Reading a nanobody's interface with acyl carrier protein

The starting design is a nanobody whose three binding loops, CDR1 to CDR3, sit against a helix and neighbouring loops of an acyl carrier protein from Paenibacillus.

Target: MNIKDIVRTSILECIHFNMSETDFSDEVSLGETIGLDSMSYIQVVVTIEDKIGISLSDEVLNIYEVKTFSDLCRAVEKSISEGEKIGQT

Starting nanobody: EVQLVESGGGLVQPGGSLRLSCTTSTSLSYILEIGWYRQAPGKQRELVASISRSRRTNYADSMKGRFTISRDNARNTVFLEMNNLTTEDTAVYYCNARLFGPGWILRTYWGQGTQVTVSS

The two are predicted to dock like this:
């Protein structure tokens, strides 16, 4: 399963207008270009968590470090990696 | 508006235990930080414990080892397990939640509080 596909799909489910999957380059701004606001961004995060079955780290909500599509993908990958290392019995 | 409802307070003997619950009107998934403050008569409201979306916990130093905060997203409920209670734990315990509103403005919500009384 591809993290970029999960994130892209989650964003598309949360926005009110059509965007092509080809509109999601790594540098695309979540706020300025895609148009996510604080409430819709949280919905995207929740949607991702539902798809992967893991709670994302609090870092995903650091809006000063998570600004682009690739930033969000990286934060998701980090949360998954940390969950595997912590070990959940 | 988010509503928080506390329960589980009551009268308990010194050395006893209580479990407080805070049920929220919104999914805990949307709440950045939720926890407990308390206020004893004549004192200022103070942090007891809080838990983030990723389940990182923060405890006031005086609660070390005696209190445990946890969250159950399926039930929209946060729990505070309080052990080895003393009369100094007598207070009203308030649920407190923080989440983003429009424009990334952090909003804070409080419950009505639940009384905990530790007495013989």
């Amino acid at each position: 399963m591809n993290i970029k596909d999960i994130v892209r799909t989650s964003i598309l489910e949360c926005i009110h207008f059509n965007m092509s999957e080809t509109d999601f380059s790594d540098e695309v701004s979540l706020g300025e270009t895609i148009g996510l606001d604080s409430m819709s961004y949280i919905q995207v995060v929740v949607t991702i968590e539902d798809k992967i079955g893991i709670s994302l780290s609090d870092e995903v909500l650091n809006i000063y470090e998570v600004k682009t599509f690739s930033d969000l993908c990286r934060a998701v990958e980090k949360s998954i990696s940390e969950g595997e290392k912590i070990g959940q019995t | 508006e988010v509503q928080l409802v506390e329960s589980g307070g009551g009268l308990v003997q010194p050395g006893g235990s209580l479990r407080l619950s805070c049920t929220t009107s919104t999914s805990l998934s949307y709440i950045l930080e939720i926890g407990w403050y308390r206020q004893a008569p004549g004192k200022q409201r103070e942090l007891v414990a809080s838990i983030s979306r990723s389940r990182r916990t923060n405890y006031a130093d005086s609660m070390k080892g005696r209190f445990t905060i946890s969250r159950d997203n399926a039930r929209n409920t946060v729990f505070l397990e309080m052990n080895n209670l003393t009369t100094e734990d007598t207070a009203v315990y308030y649920c407190n939640a923080r989440l983003f509103g429009p424009g990334w403005i952090l909003r804070t919500y409080w419950g009505q509080g639940t009384q905990v009384t530790v007495s013989s």

Nothing here is measured in a lab: a model predicts the structures and judges each effect from the interface. Numbering runs sequentially along each chain, not by an antibody scheme, and residues are the nanobody's unless marked as the target's.

In CDR1, Tyr30 rests on target Ile42, Gln43 and Val46, and Leu32 on target Leu61. In CDR2, Arg53 forms a salt bridge with target Glu49, while Ser52, Ser54 and Arg56 gather around target Asp58. In CDR3, the Gly101 backbone hydrogen-bonds to target Ser38, and Trp104 lies against target Asp37, Ser38, Tyr41 and Ile63.

What happens with isoleucine in place of Leu32, which touches target Leu61, and phenylalanine in place of Ser54, which hydrogen-bonds to target Asp58? The variant ranks worse and is dropped. It cannot be placed reliably, but a bulky ring may crowd the aspartate.

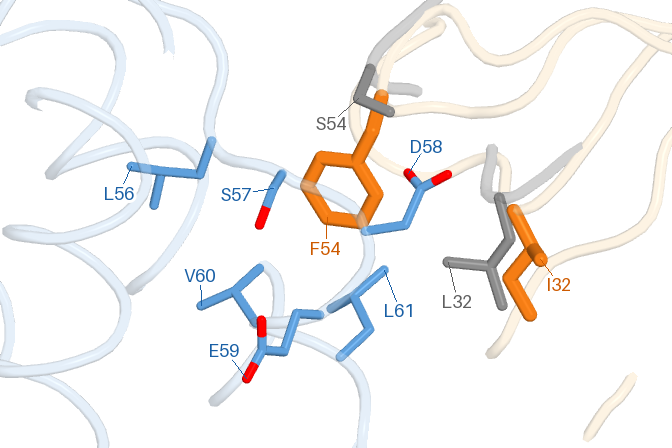
Phe54 and Ile32 are overlaid on the earlier pose near target Asp58 and Leu61, with old side chains gray, new ones orange and target residues blue. Here and below, any dashes link polar atoms that lie close in one sampled model; the discussion ignores those that don't recur across predictions.

How about arginine in place of Leu32, beside target Leu61, and glycine in place of Arg56, which pairs with target Asp58? Predicted affinity decreases. The pose is uncertain; putting charge against a hydrophobic residue and removing a salt bridge could both hurt.

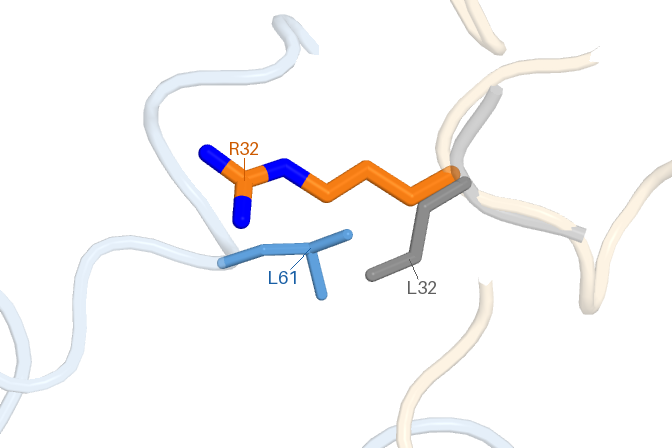
Arginine in place of Leu32 is shown with target Leu61.

Ser52 bonds to target Asp58 and Arg53 to target Glu49, so what does lysine in place of each do? The pair underperforms in silico, with no dependable pose. Positive charge alone seems insufficient for these acidic partners, and geometry probably matters too.

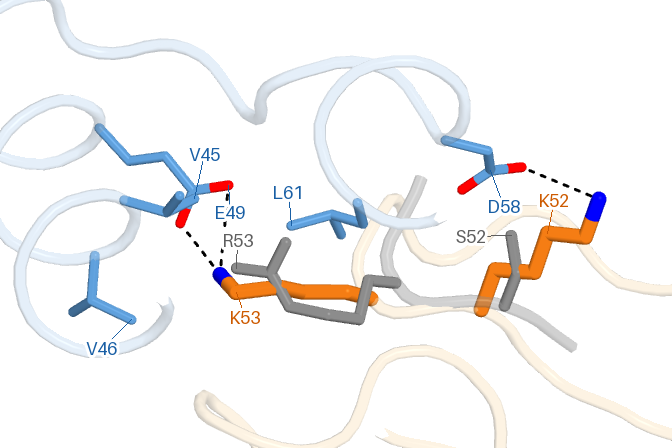
Lys52 and Lys53 appear with target Glu49, Asp58 and Leu61.

What follows from arginine in place of Ser29, which grazes target Ile42 and Val46, and leucine in place of Ile31, which has no lasting contact? Predicted affinity increases, and both replacements are kept. Arg29 lies against target Val46, hydrogen-bonds to its backbone and forms salt bridges with target Glu49 and Asp50, although Tyr30 loses target Gln43. Arginine's reach to the acidic pair probably helps, but Leu31 may contribute.

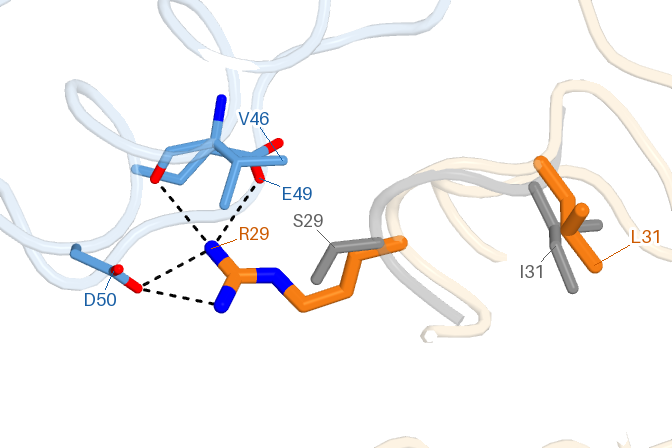
Arg29 and Leu31 are shown with target Val46, Glu49 and Asp50.

Ser54 now touches target Ser57 and bonds to target Asp58 through backbone and side chain. What of glycine in its place, with isoleucine in place of the noncontacting Leu106? This variant ranks far better and becomes the best design so far. Gly54 keeps only the backbone bond, Ile106 makes no steady contact, and Phe100 gains target Ile63. Glycine may let the loop settle more comfortably, though neither replacement is tested alone.

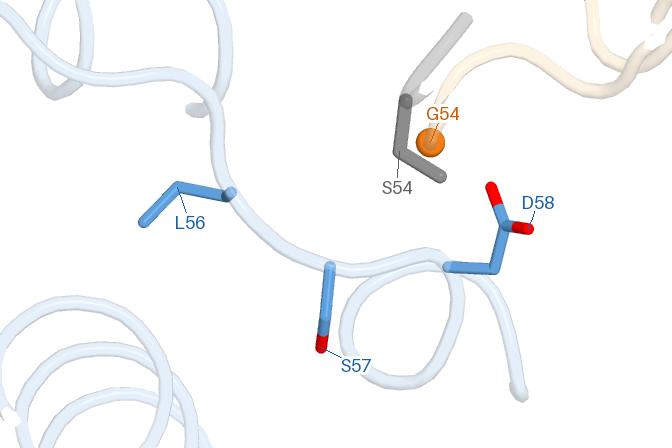
Glycine in place of Ser54 is shown with target Leu56, Ser57 and Asp58.

What if serine returns in place of Arg29, which engages target Val46, Glu49 and Asp50, and isoleucine in place of the noncontacting Leu31? The reversal is predicted to impair binding. Phe100 picks up target Ser38, but Ser29 only brushes target Ile42 and Val46, so the missing salt bridges are a likely cause.

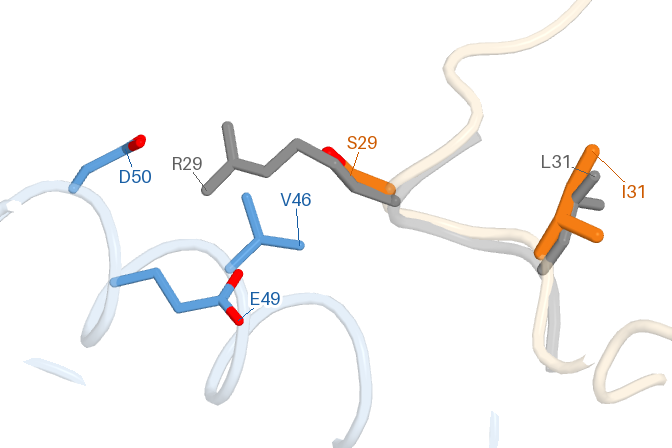
Ser29 and Ile31 appear with target Val46, Glu49 and Asp50.

Neither Ile34 nor Arg107 consistently touches the target. What comes of methionine in place of Ile34 and glutamate in place of Arg107? The variant outperforms the best design so far in silico, and both replacements carry forward. Neither new residue makes a steady contact, though Arg53 now also touches target Ile42. The contacts leave the cause unclear.

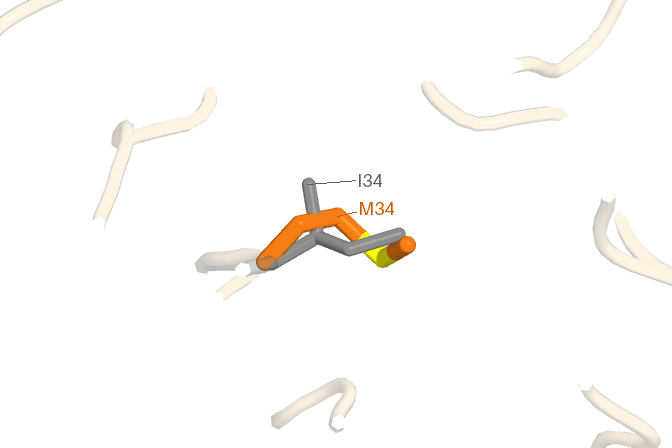
Methionine in place of Ile34 is shown, with no target residue close enough to draw.

Arg53 now meets target Ile42, Glu49 and Leu61. How does lysine fare in its place, with threonine in place of the noncontacting Arg55? Predicted affinity decreases sharply. Lys53 keeps the salt bridge and target Leu61 but misses target Ile42, and Arg56 lets go of target Asp58. Arginine's broader tip may help organize the loop.

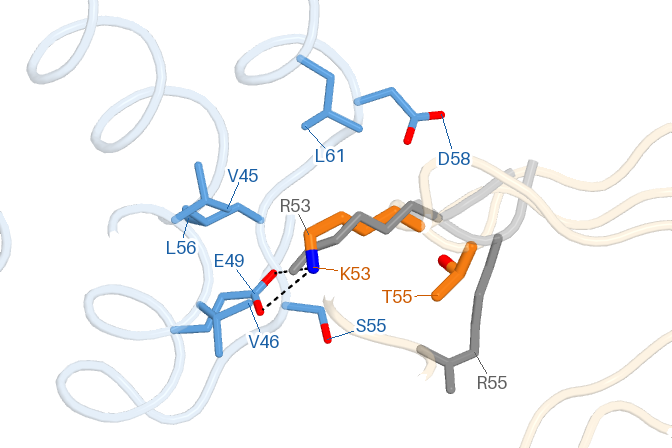
Lys53 and Thr55 are shown with target Glu49, Asp58 and Leu61.

What about histidine in place of Gly54, backbone-bonded to target Asp58, and asparagine in place of Trp104, which covers the patch around target Tyr41? The variant ranks far worse. No reliable pose emerges, but losing the large aromatic surface and crowding CDR2 are both plausible causes.

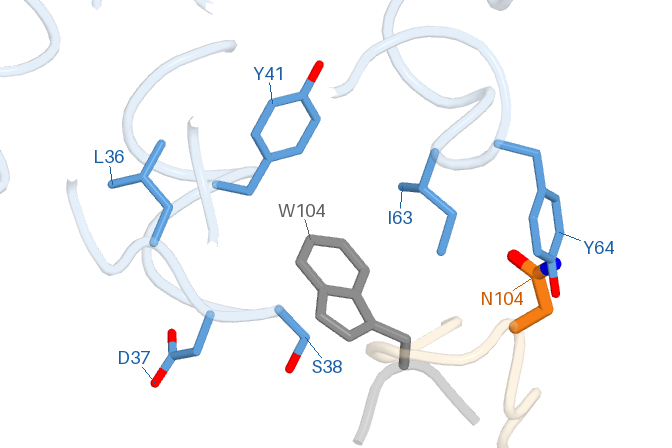
Asn104 is overlaid on the earlier pose near target Asp37, Ser38, Tyr41 and Ile63.

What results from histidine in place of Arg53, the partner of target Ile42, Glu49 and Leu61, with threonine again in place of the noncontacting Arg55? The design is predicted to bind much more weakly. His53 touches target Glu49 and Leu61, but a hydrogen bond replaces the salt bridge, and contacts with target Ile42 (from position 53) and Gln43 (from Tyr30) disappear. A shorter, mostly neutral side chain probably suits the glutamate less, though Thr55 could share the blame in both its variants.

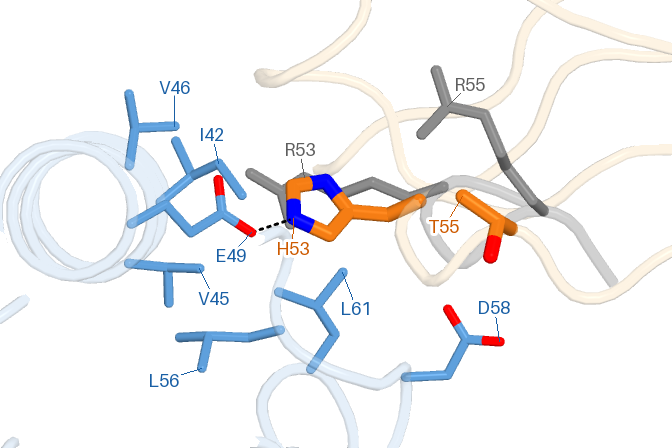
His53 and Thr55 appear with target Ile42, Glu49 and Leu61.

How does the design respond to arginine in place of Gly54, at target Asp58, and lysine in place of Trp104, on target Asp37, Ser38, Tyr41 and Ile63? It underperforms heavily in silico, and its placement is uncertain. Added charge near the aspartates apparently cannot make up for glycine's compactness or tryptophan's flat ring.

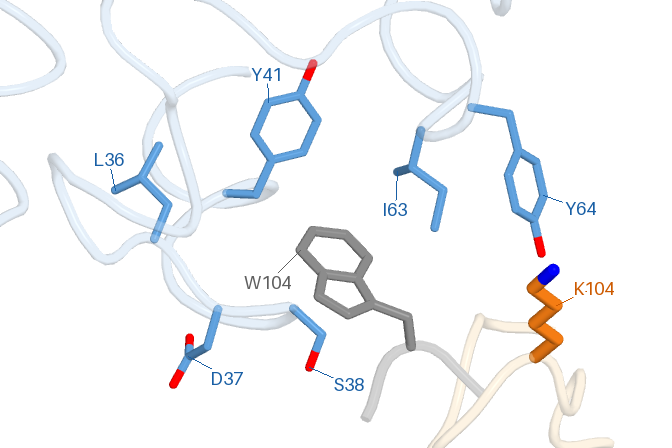
Lys104 is overlaid on the earlier pose near target Asp37, Tyr41 and Ile63.

What is the effect of alanine in place of Ser52, bonded to target Asp58, and leucine in place of Arg53, paired with target Glu49? Predicted affinity decreases greatly. The new contacts are unresolved, but neither side chain can hydrogen-bond, which likely leaves both acids short of partners.

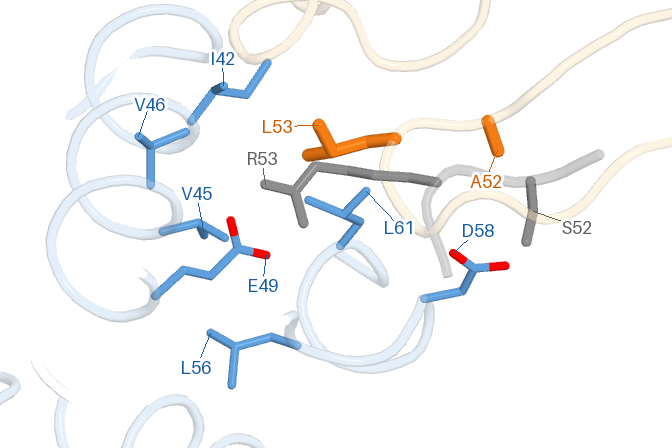
Ala52 and Leu53 are shown with target Ile42, Glu49 and Asp58.

Tyr30 rests on target Ile42, Gln43 and Val46, while Arg53 bridges to target Glu49. What of arginine in place of Tyr30 and lysine in place of Arg53? This combination ranks far worse, without a trustworthy pose. The largely hydrophobic helix face may prefer a ring, and lysine may again be a poor stand-in.

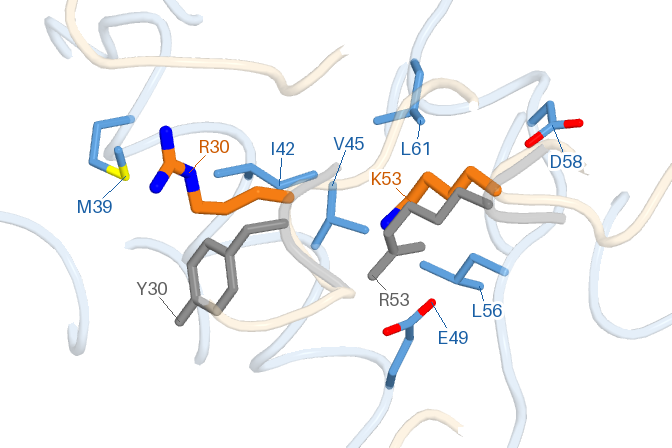
Arg30 and Lys53 are overlaid on the earlier pose near target Met39, Ile42 and Glu49.

Gly54 and Arg56 both hold target Asp58. What happens with arginine in place of Gly54 and leucine in place of Arg56? The replacements are predicted to impair binding severely. The pose is doubtful, but an arginine at 54 presumably cannot recreate the salt bridge made from 56.

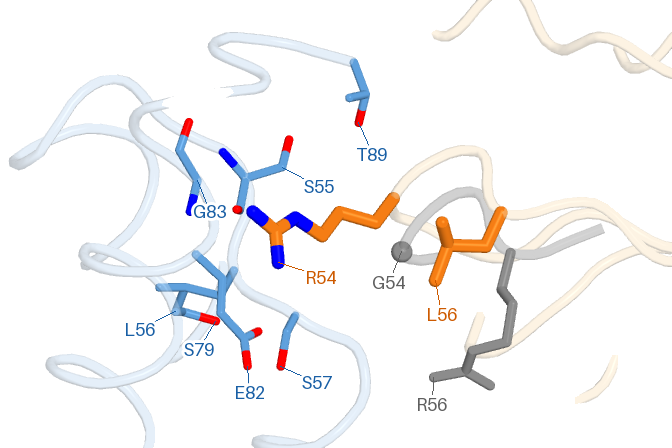
Arg54 and Leu56 appear with target residues including Ser55, Ser57 and Glu82.

What about methionine in place of Arg53, at target Ile42, Glu49 and Leu61, and isoleucine in place of Trp104, around target Tyr41? Predicted affinity decreases steeply, and no clear placement emerges. Hydrophobicity alone probably supplies neither arginine's charge pairing nor tryptophan's breadth.

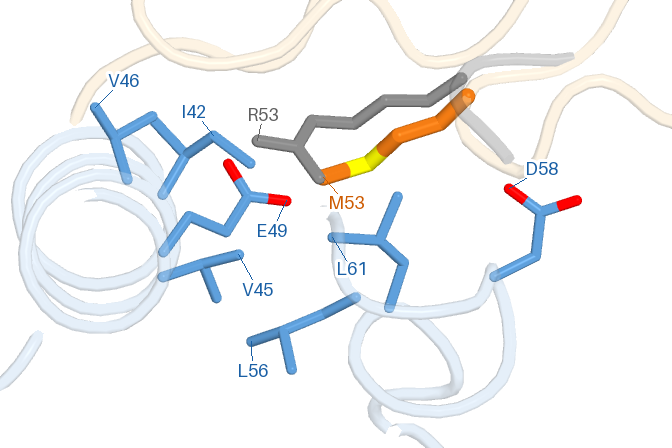
Met53 is overlaid on the earlier pose near target Ile42, Glu49 and Leu61.

What does removing hydroxyls do, with phenylalanine in place of Tyr30, on target Ile42, Gln43 and Val46, and glycine in place of Ser52, bonded to target Asp58? The variant ranks far worse. Phe30 keeps all but target Val46, Gly52 has no lasting contact, Arg53 loses target Ile42, and Arg56 loses target Asp58. Ser52 may brace CDR2, though the tyrosine hydroxyl could matter too.

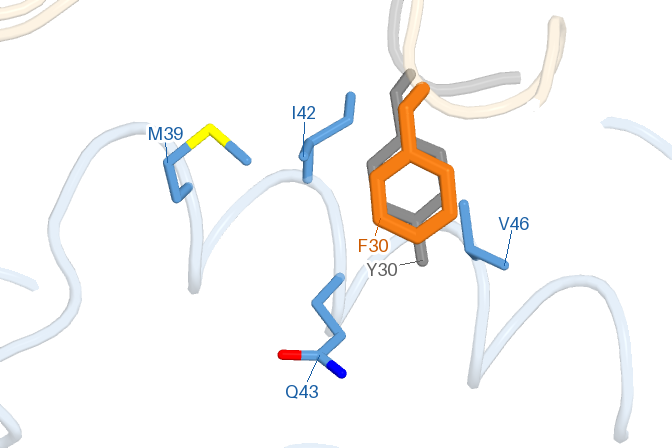
Phenylalanine in place of Tyr30 is shown with target Ile42, Gln43 and Val46.

How does serine fare in place of both Arg29, at target Val46, Glu49 and Asp50, and Gly54, at target Asp58? The design is predicted to bind far more weakly. Ser29 touches only target Val46, Ser54 regains its side-chain bond to target Asp58, and Phe100 shifts from target Ile63 to Leu61. The extra bond seemingly cannot offset the lost salt bridges or loop freedom.

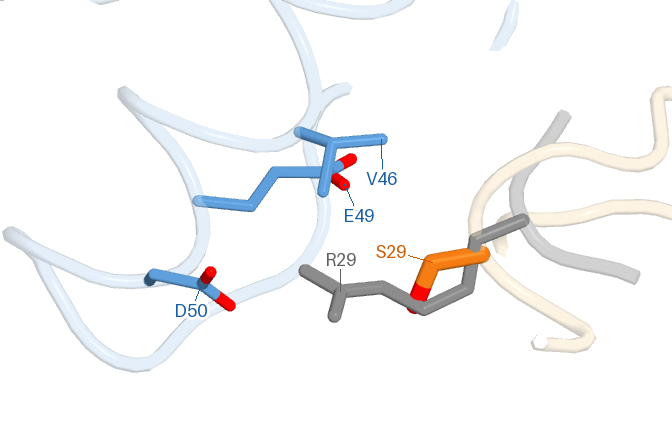
Serine in place of Arg29 is shown with target Val46, Glu49 and Asp50.

What follows from histidine in place of Arg29, paired with target Glu49 and Asp50, and glutamine in place of Tyr30, on target Ile42, Gln43 and Val46? The variant greatly underperforms in silico. Its pose is unreliable, but CDR1 plausibly loses both charge pairing and aromatic packing.

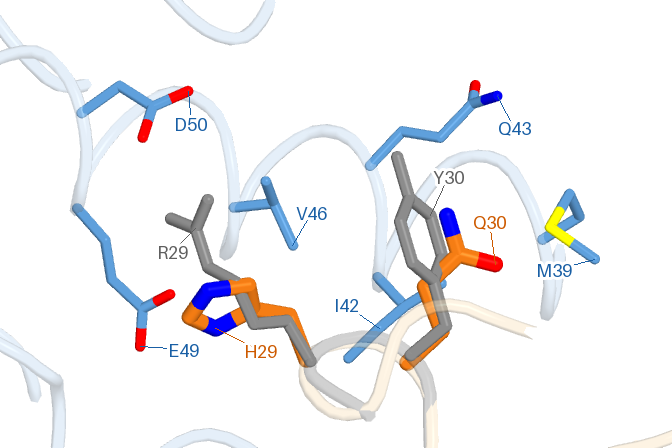
His29 and Gln30 are overlaid on the earlier pose near target Ile42, Val46, Glu49 and Asp50.

What comes of tyrosine in place of Arg53 and tryptophan in place of Arg56, the respective partners of target Glu49 and Asp58? The variant ranks far worse and cannot be positioned with confidence. Neutral rings form no salt bridges, and their bulk may also interfere.

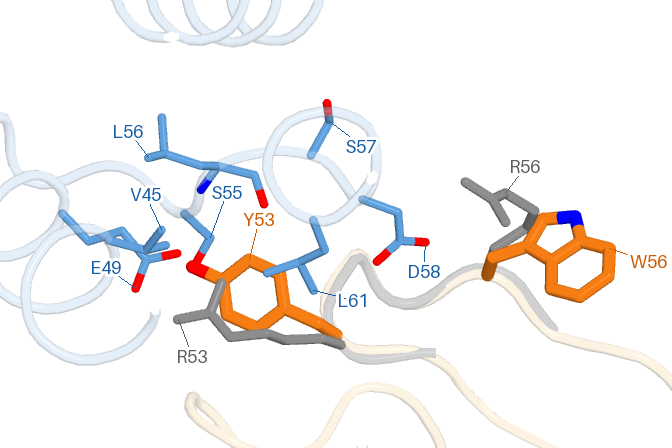
Tyr53 and Trp56 are overlaid on the earlier pose near target Glu49, Asp58 and Leu61.

The best design overall carries Arg29, Leu31, Met34, Gly54, Ile106 and Glu107. It ranks far better than the start, and its interface is confidently predicted.

Final nanobody: EVQLVESGGGLVQPGGSLRLSCTTSTSLRYLLEMGWYRQAPGKQRELVASISRGRRTNYADSMKGRFTISRDNARNTVFLEMNNLTTEDTAVYYCNARLFGPGWIIETYWGQGTQVTVSS

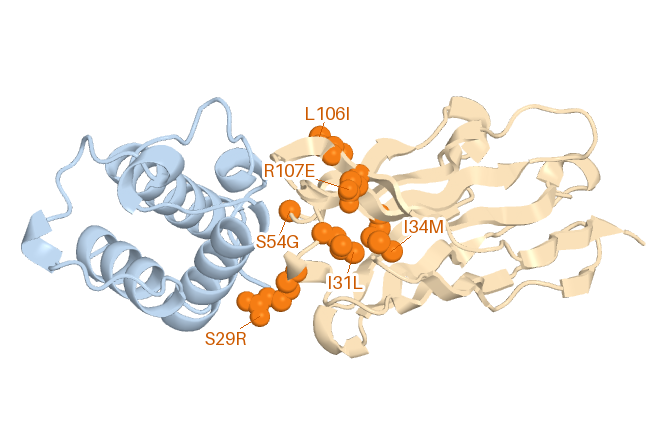
The final complex shows the target in pale blue and the nanobody in pale orange, with side chains that differ from the start as orange spheres.

The predictions favor a binder that meets this target's acids with well-placed arginines: Arg29 for target Glu49 and Asp50, Arg53 for target Glu49, and Arg56 for target Asp58. Around that aspartate they also favor a small hydrogen-bonding serine at 52 and glycine at 54. The hydrophobic surface is covered by Tyr30 on target Ile42 and Val46, Leu32 on target Leu61, Phe100 on target Ile63, and Trp104 on target Tyr41 and Ile63, with the Gly101 backbone bonded to target Ser38.

They disfavor bulk at 54, shorter side chains at 29, nonaromatic residues at 30 or 104, and the loss of Leu32, Ser52 or Arg56. Every variant lacking Arg53 ranks worse, even when lysine preserves the charge. Because the replacements come in pairs, each preference at a single position remains an inference.